# Side-chain swaps in a minibinder against YajD

The target is the putative HNH nuclease YajD from Ligilactobacillus salitolerans.

Target sequence: MIPFDHRYCDVHAPLHKQYQVTSHKQKLVDYKQYNRTQRDDKANSFYRTKQWEQVRNYVVNRDMNMCQVCGNTVTNRKIVDHCIRLEYCRNPLDTANLNTLCYRCHGIKTRMEKRMVEQGKENILQHAKFSWWKKAINEKL

Starting minibinder: NEANDDRPYSPEEMRMQKKGLRYFLREARAAGGVGPFSPQEIRNIRRLVRRLRRNASPDDPELLRELAEVERMLAQ

Predicted starting complex, target first:
């Protein structure tokens, strides 16, 4: 799940900063830093929207408060997980890409995702279906 | 993992899942049956009914009646 981020702010860094730098390399560096910061802010903003809250509540009710991997009832910290991660999916509100997970199953998925990124296997993360995740996570329980 | 379905509910889990069953029952009654529910919703409620049956006290006749009603709806 996206961690709490105190860097979320009301003021966006204006794009004109990208063009005020004195060299092309300096402009490219500023642009990359600007885009990385804006990506983090956008993710935090997405999870605060009323649309996300409505969809999250729908998914938890659809899932009957059960972790869709292990089947256990989730009584606290109900995580609604993007099967295809937020940064890769086309529609972050698509309920077909959303599943309620317990803390343990979500943790296993997150660690597997991190290892896959480190191994250069982002292609799997962009296309893996929930049935694949369910099997892979259950093997590690 | 079907082994997880055999684990007994804690009291908190039992309270929460009884609420889930009752929510489903209210929605199904209002709809005149289970036809409007997605296949995923039907799979989830079937699993919930199985777990509640395993955990239900014989001394909870309201829950037993609610389970029976949901089971009848699902058998249609």
């Amino acid at each position: 799940m996206i961690p709490f981020d105190h860097r979320y702010c009301d003021v966006h860094a204006p794009l004109h900063k990208q063009y005020q730098v004195t060299s092309h390399k300096q402009k490219l560096v500023d642009y990359k830093q600007y885009n990385r910061t804006q990506r983090d802010d956008k993710a935090n903003s997405f999870y605060r929207t009323k649309q996300w809250e409505q969809v999250r509540n729908y998914v938890v009710n659809r899932d009957m408060n059960m972790c869709q991997v292990c089947g256990n009832t989730v009584t606290n910290r109900k995580i609604v997980d993007h099967c295809i991660r937020l940064e890769y999916c086309r529609n972050p509100l698509d309920t077909a890409n959303l599943n309620t997970l317990c803390y343990r199953c979500h943790g296993i998925k997150t660690r597997m995702e991190k290892r896959m990124v480190e191994q250069g296997k982002e292609n799997i993360l962009q296309h893996a279906k929930f049935s694949w995740w369910k099997k892979a996570i259950n093997e590690k329980l | 993992n079907e082994a997880n379905d055999d684990r007994p509910y804690s009291p908190e889990e039992m309270r929460m899942q009884k609420k889930g069953l009752r929510y489903f029952l209210r929605e199904a009654r209002a709809a005149g049956g289970v036809g409007p529910f997605s296949p995923q919703e039907i799979r989830n409620i079937r699993r919930l009914v199985r777990r509640l049956r395993r955990n239900a006290s014989p001394d909870d006749p309201e829950l037993l009646r609610e389970l029976a009603e949901v089971e009848r709806m699902l058998a249609q």

The structures and binding effects described here may be plausible, but all are computed and none is measured.

## Step 1: p.Arg51Tyr

For p.Arg51Tyr, the computed result is weaker binding than the starting design. Arg51, in the binder's third helix, only brushes the target's Gly71 and Asn72. With a rigid aromatic ring replacing that flexible, charged chain, the complex can no longer be modelled reliably. Tyrosine may fit poorly beside this target loop, though such faint contacts explain little. The starting design remains the current lead.

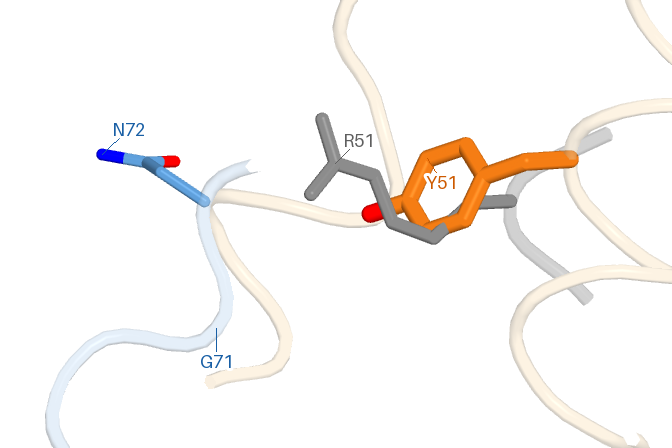
Close-up of p.Arg51Tyr near the target's Gly71 and Asn72, with the old side chain in gray, the new one in orange and target residues in blue. Only one of the repeated predictions is pictured each time, with dashes for its possible hydrogen bonds; the text goes by what most predictions agree on, which may be fewer bonds.

## Step 2: p.Gln17Phe

For p.Gln17Phe, the prediction is binding unchanged from the current lead. Gln17, in the binder's second helix, hydrogen-bonds to the target's Thr73 and to the backbone of its Met64. Phenylalanine can make neither bond but still rests against Thr73. The binder shifts, and its Met16 leaves the target's Lys78. Nonpolar contact may make up for the lost bonds. The lead keeps Gln17.

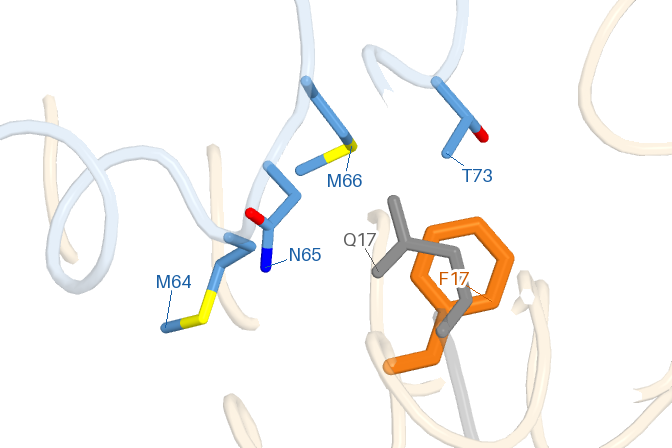
The p.Gln17Phe swap beside the target's Met64, Asn65, Met66 and Thr73.

## Step 3: p.Asn44Lys

My read on p.Asn44Lys is a probable loss in predicted affinity. Asn44, in the binder's third helix, hydrogen-bonds to the backbone of the target's Arg62 and nestles against Asp63 and Met66. The lysine variant yields no dependable model of the complex. A long, positive chain is probably a poor substitute where a compact amide sits so close to the target's backbone. Asn44 stays.

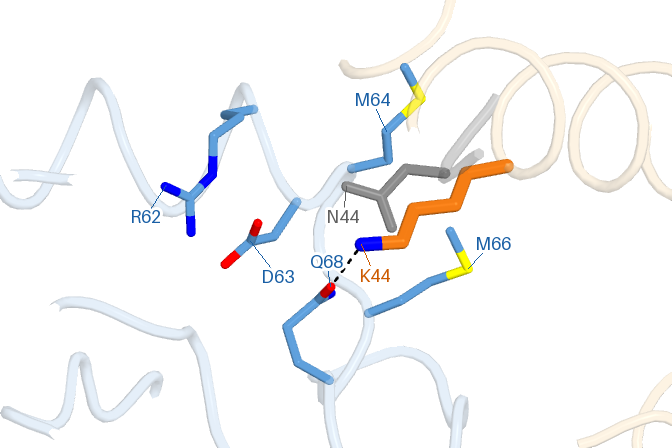
The p.Asn44Lys swap with the target's Arg62, Asp63, Met64, Met66 and Gln68.

## Step 4: p.Ile45Asn

My guess from the modelling is that p.Ile45Asn weakens binding. Ile45, also in the binder's third helix, lies against the target's Met64, one oily side chain on another. With asparagine there, the binder finds no convincing placement. A polar amide beside methionine would plausibly shed water without gaining hydrogen-bond partners in return. The swap is dropped.

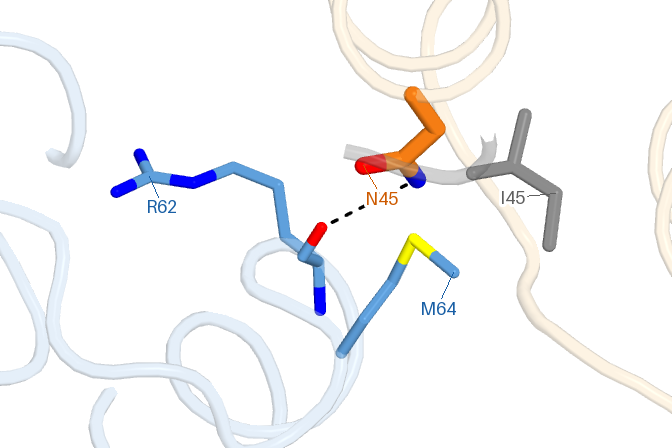
The p.Ile45Asn swap near the target's Arg62 and Met64.

## Step 5: p.Ile45Ala

Against this target, p.Ile45Ala is predicted to be a large improvement. Alanine only grazes the target's Met64, where isoleucine pressed against it, but hydrogen bonds appear elsewhere: from the binder's Gln17, Gln40 and Glu41 to the target's Asn65, Asp63 and Tyr58, respectively.

The likely explanation is that isoleucine crowds Met64, and trimming it lets the surrounding surfaces meet. Together with the asparagine result, this suggests a position best kept both small and nonpolar. The Ala45 design becomes the current lead.

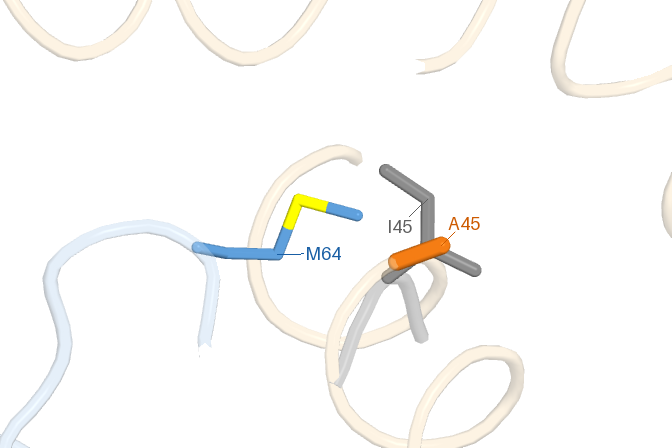
The p.Ile45Ala swap next to the target's Met64.

## Step 6: p.Asn44Ser

The p.Asn44Ser variant is expected to bind far less strongly than the current lead. In that lead, the binder's Asn44 hydrogen-bonds to the target's Gln68 and Arg62 backbone while fitting against Asp63, Met64 and Met66. Serine leaves no trustworthy model of the complex. It is polar too, but probably too short to span those partners. With lysine also unfavorable, asparagine's particular size and shape seem to matter, and it stays.

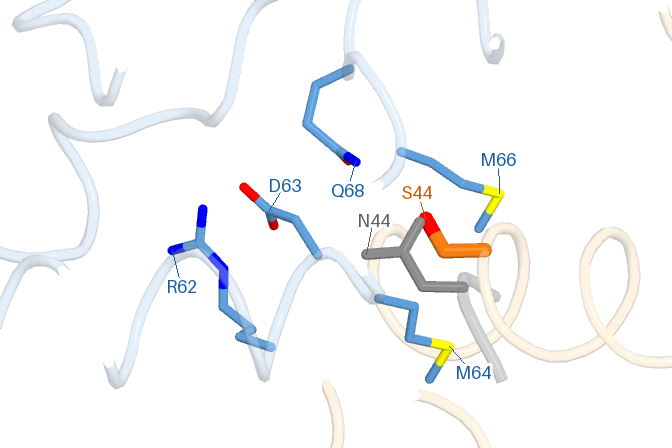
The p.Asn44Ser swap among the target's Arg62, Asp63, Met64, Met66 and Gln68.

## Step 7: p.Gly20Ser

Computed binding is tighter with p.Gly20Ser. Gly20, in the binder's second helix, has no side chain and hardly reaches the target's Met64 and Asn65. Serine meets Met64 and hydrogen-bonds to Asn65, apparently filling a small gap with a useful hydroxyl. It is also generally kinder to a helix than glycine. The binder's Gln17 gives up its own bond to Asn65, and Arg51 loses one to the target's Gly71 backbone, but the trade looks worthwhile. Ser20 joins Ala45 in the current lead.

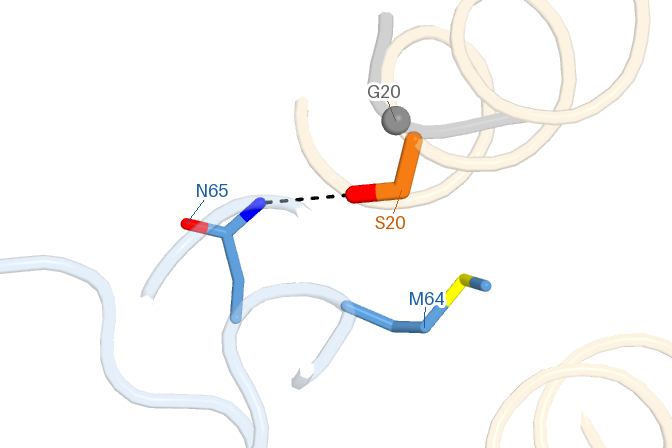
The p.Gly20Ser swap beside the target's Met64 and Asn65.

## Step 8: p.Gln40Arg

The modelled call on p.Gln40Arg is no real change in binding. Gln40, early in the binder's third helix, lies against the target's Arg62 and hydrogen-bonds to Asp63, Gln68 and Asn99. Arginine keeps the bonds to Gln68 and Asn99 and forms a salt bridge with Asp63, but brings its positive charge close to Arg62. Attraction and repulsion may cancel. Elsewhere, the binder's Asn1 meets the target's Cys70, while Asn44 eases away from Asp63. The lead keeps Gln40.

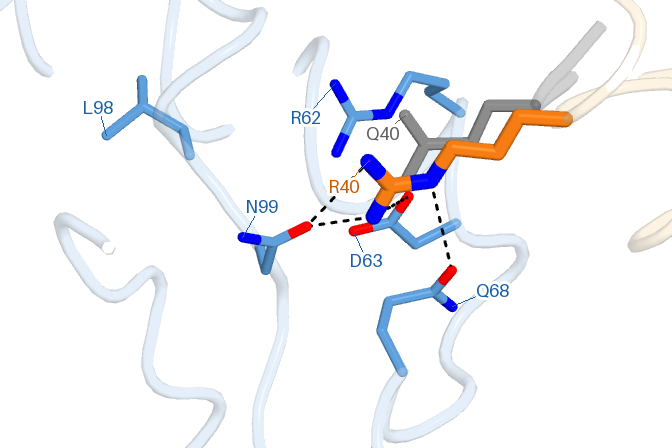
The p.Gln40Arg swap with the target's Arg62, Asp63, Gln68, Leu98 and Asn99.

## Step 9: p.Glu2His

I read p.Glu2His as probably making no real difference to predicted affinity. Position 2, in the binder's first helix, only skims the target's Asn138 with either side chain. Exchanging a negative charge for an imidazole ring seems to matter little this far out on the rim. The lead is unchanged.

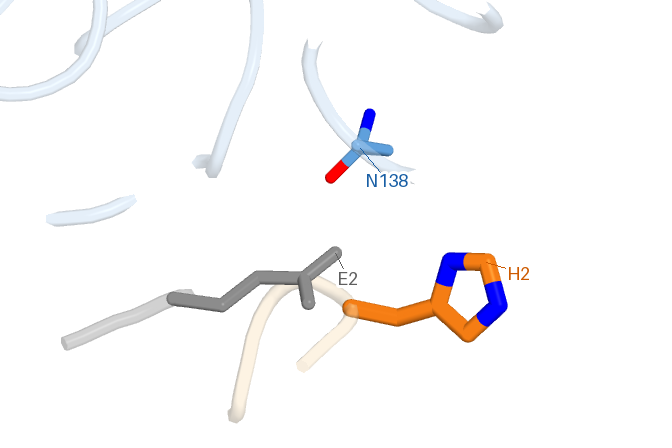
The p.Glu2His swap near the target's Asn138, with the old binder laid onto the new pose.

## Step 10: p.Glu2Pro

Going by the model, my guess is that p.Glu2Pro leaves binding unchanged. The binder's Glu2 just reaches the target's Asn138, and proline adds only glancing contact with Cys70 and Asn72. Proline is often tolerated at the start of a helix, where its missing backbone NH costs little. The binder's Asn44 loses its bond to the Arg62 backbone and its contact with Asp63, so those alone may not explain why Asn44 matters. Glu2 stays.

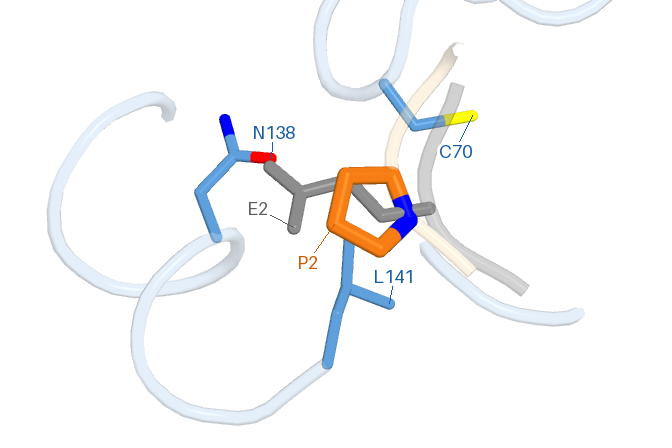
The p.Glu2Pro swap with the target's Cys70, Asn138 and Leu141.

## Step 11: p.Glu12Asp

In the predictions, p.Glu12Asp is a probable wash. Glu12, near the start of the binder's second helix, leans on the target's Thr75. Aspartate carries the same charge on a shorter chain and makes no consistent contact with the target. That touch on Thr75 appears dispensable, and the swap is not carried forward.

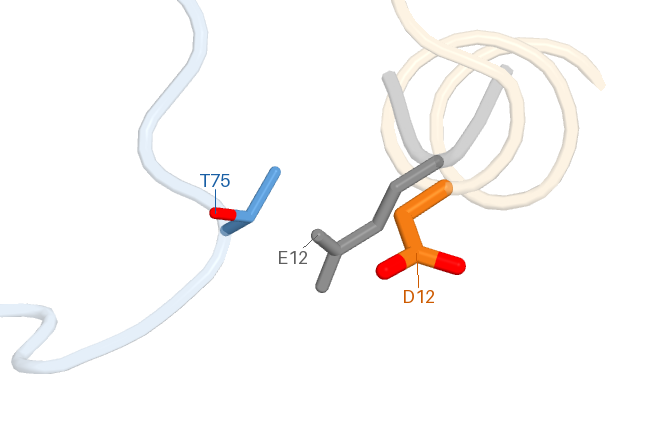
The p.Glu12Asp swap near the target's Thr75.

## Step 12: p.Arg51Ile

The p.Arg51Ile variant is predicted to bind about as strongly as the current lead. Arginine's faint contact with the target's Gly71 gives way to an equally faint one between isoleucine and Met66. The binder's Tyr9 also settles against the target's Thr73 and hydrogen-bonds to it. Positive charge seems unnecessary at 51, so tyrosine's earlier trouble may have come from its ring, although that was on a different lead. Arg51 is retained.

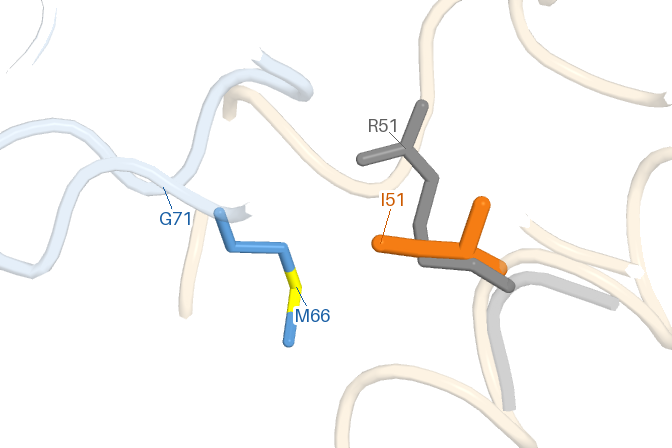
The p.Arg51Ile swap beside the target's Met66 and Gly71.

## Step 13: p.Ser38Pro

For p.Ser38Pro, the computed result is much tighter binding. Ser38, in the binder loop leading into the third helix, has no lasting contact with the target, and proline only brushes Tyr58. Farther along, the binder's Arg51 regains its hydrogen bond to the target's Gly71 backbone.

These contacts hardly account for so large an effect. Proline restricts backbone motion, so it may steady the loop and help present the helix carrying Gln40 and Asn44. Pro38 joins Ala45 and Ser20 in the current lead.

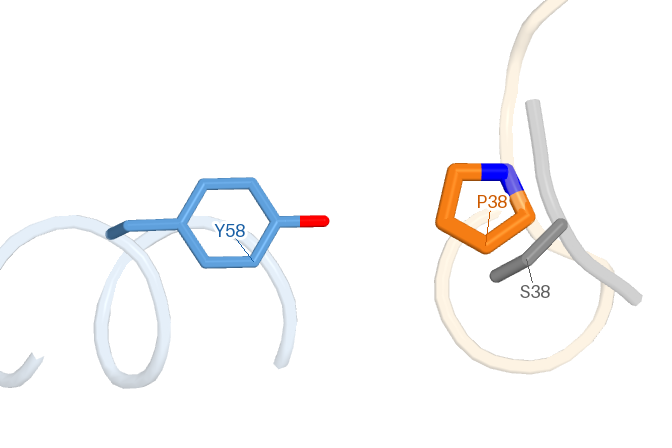
The p.Ser38Pro swap near the target's Tyr58.

## Step 14: p.Leu48Phe

The prediction for p.Leu48Phe is binding far weaker than the current lead's. Leu48, in the binder's third helix, sits against the target's Met64. Phenylalanine reaches both Met64 and Met66, but the binder's Gln17 and Gln40 lose their hydrogen bonds to the target's Thr73 and Asp63, and Met16 parts from Lys78. The larger ring may act as a wedge, gaining local contact while disturbing both binding helices. Leu48 stays.

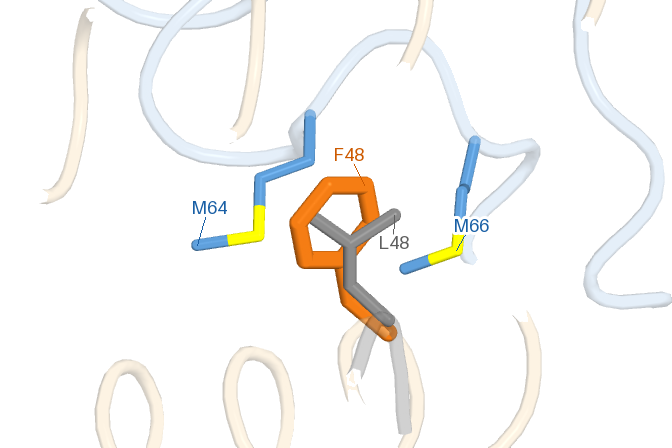
The p.Leu48Phe swap with the target's Met64 and Met66, the old binder laid onto the new pose.

## Step 15: p.Arg47Lys

My read on p.Arg47Lys is that predicted affinity probably stays about the same. Arg47, in the binder's third helix, lies along the target's Met66. Lysine does likewise, with no evident penalty for bringing its charge near the target's Lys134. The hydrocarbon stretch both side chains share may be what counts here. The lead keeps arginine.

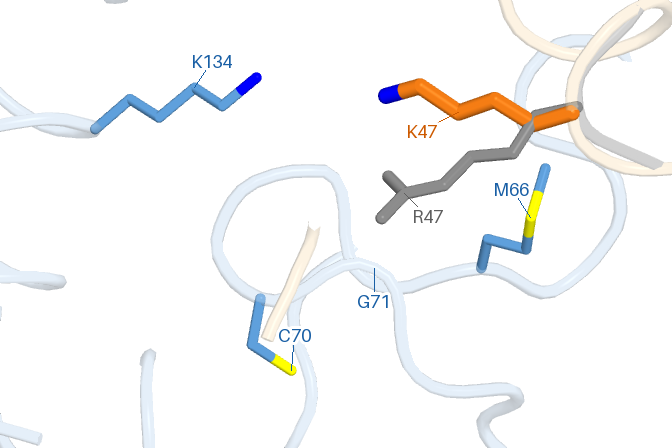
The p.Arg47Lys swap among the target's Met66, Cys70, Gly71 and Lys134.

## Step 16: p.Glu41Met

I would guess from the modelling that p.Glu41Met leaves binding as it is. Glu41, in the binder's third helix, rests against the target's Arg62. Methionine keeps that contact and also reaches Met64. Either the negative charge contributes little, or the added nonpolar contact offsets its loss. The swap is not kept.

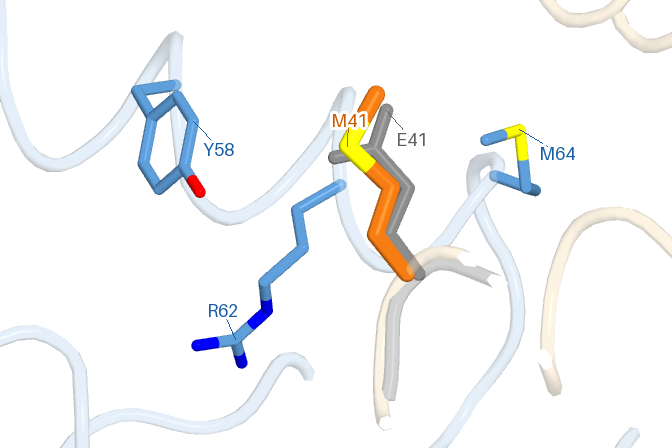
The p.Glu41Met swap with the target's Tyr58, Arg62 and Met64.

## Step 17: p.Asn44His

On this target, p.Asn44His is predicted to be a large impairment. Histidine preserves asparagine's contacts with the target's Asp63, Met64 and Met66 and its hydrogen bond to Gln68, but lacks the bond to the Arg62 backbone. One helical turn away, the binder's Gln40 loses its bonds to Asp63, Gln68 and Asn99. New contacts from the binder's Glu13 and Met16 to the target's Thr75 and Thr73 do not compensate.

Since the backbone bond vanished harmlessly in step 10, the likelier cause is the bulkier ring disrupting Gln40's network. Asn44 remains.

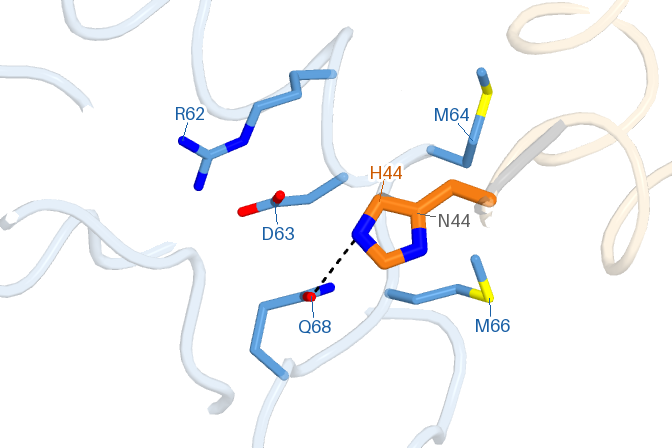
The p.Asn44His swap with the target's Arg62, Asp63, Met64, Met66 and Gln68, the old binder laid onto the new pose.

## Step 18: p.Glu41Gln

The p.Glu41Gln variant is expected to bind about as well as the current lead. Glutamine has nearly glutamate's shape without the charge, and rests against the target's Arg62 just as glutamate does. Alongside methionine, this suggests that reach matters more than charge at binder position 41. The binder's Arg51 loses its bond to the target's Gly71 backbone at no apparent cost. The lead is unchanged.

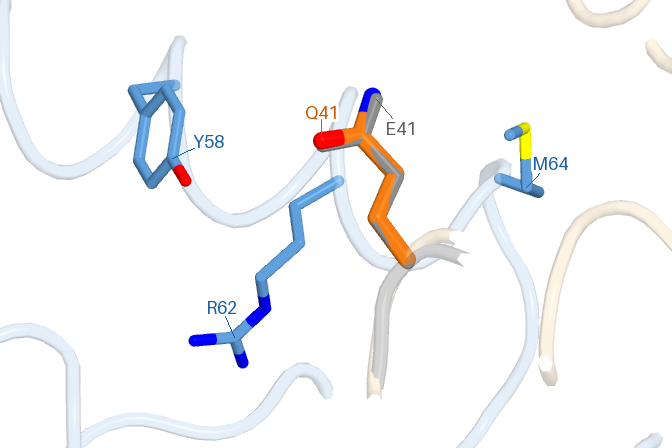
The p.Glu41Gln swap beside the target's Tyr58, Arg62 and Met64.

## Step 19: p.Glu13Asp

Computed binding is essentially unaltered by p.Glu13Asp. Glu13, in the binder's second helix, touches the target's Thr73, and the shorter aspartate still does. Its neighbors rearrange: Glu12 hydrogen-bonds to the target's Thr75, Gln17 bonds to the Asn65 backbone, and Met16 trades contact with Lys78 for Thr73. This edge seems to allow several comparable arrangements. Glu13 stays.

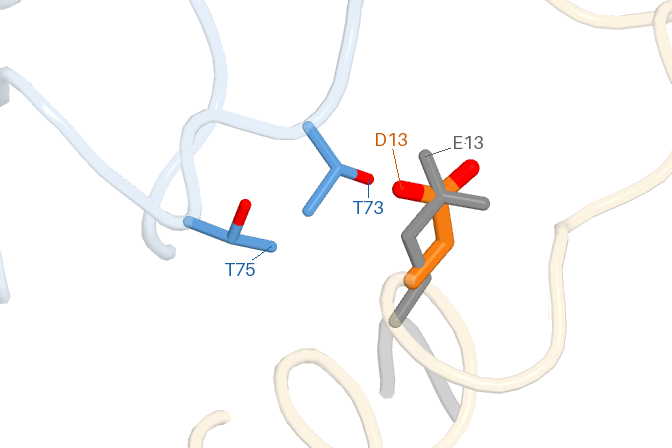
The p.Glu13Asp swap near the target's Thr73 and Thr75.

## The final design and what the target wants

The best design carries p.Gly20Ser, p.Ser38Pro and p.Ile45Ala. It is predicted to bind far better than the starting minibinder, and its interface is modelled with confidence.

Final minibinder: NEANDDRPYSPEEMRMQKKSLRYFLREARAAGGVGPFPPQEIRNARRLVRRLRRNASPDDPELLRELAEVERMLAQ

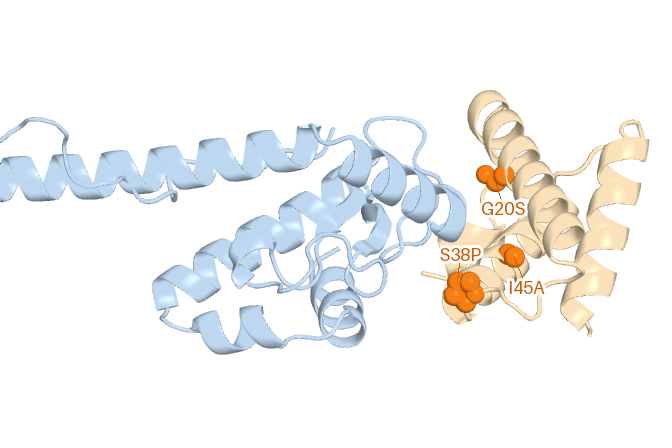
The whole final complex, with the target in pale blue, the binder in pale orange and the side chains that differ from the start as orange spheres.

The predictions favor a close, uncrowded fit around the target's Met64. On the binder, that means a small nonpolar alanine at 45, leucine at 48 and serine at 20, which hydrogen-bonds to the target's Asn65. The binder's Phe24 also covers Met64, though it was never varied.

Beside that patch, they favor asparagine at binder position 44 and a long hydrogen-bonding side chain at 40, glutamine or arginine, to engage the target's Asp63, Gln68 and Asn99. Proline is preferred at 38, possibly because it stiffens the approach to that helix. Binder positions 2, 12, 13, 17, 41 and 47 tolerate the swaps tried.

The choices to avoid, by these predictions, are lysine, serine or histidine at 44, asparagine or the bulkier isoleucine at 45, phenylalanine at 48 and tyrosine at 51. Near Met64, extra contact appears worthwhile only when it leaves the neighboring polar network intact.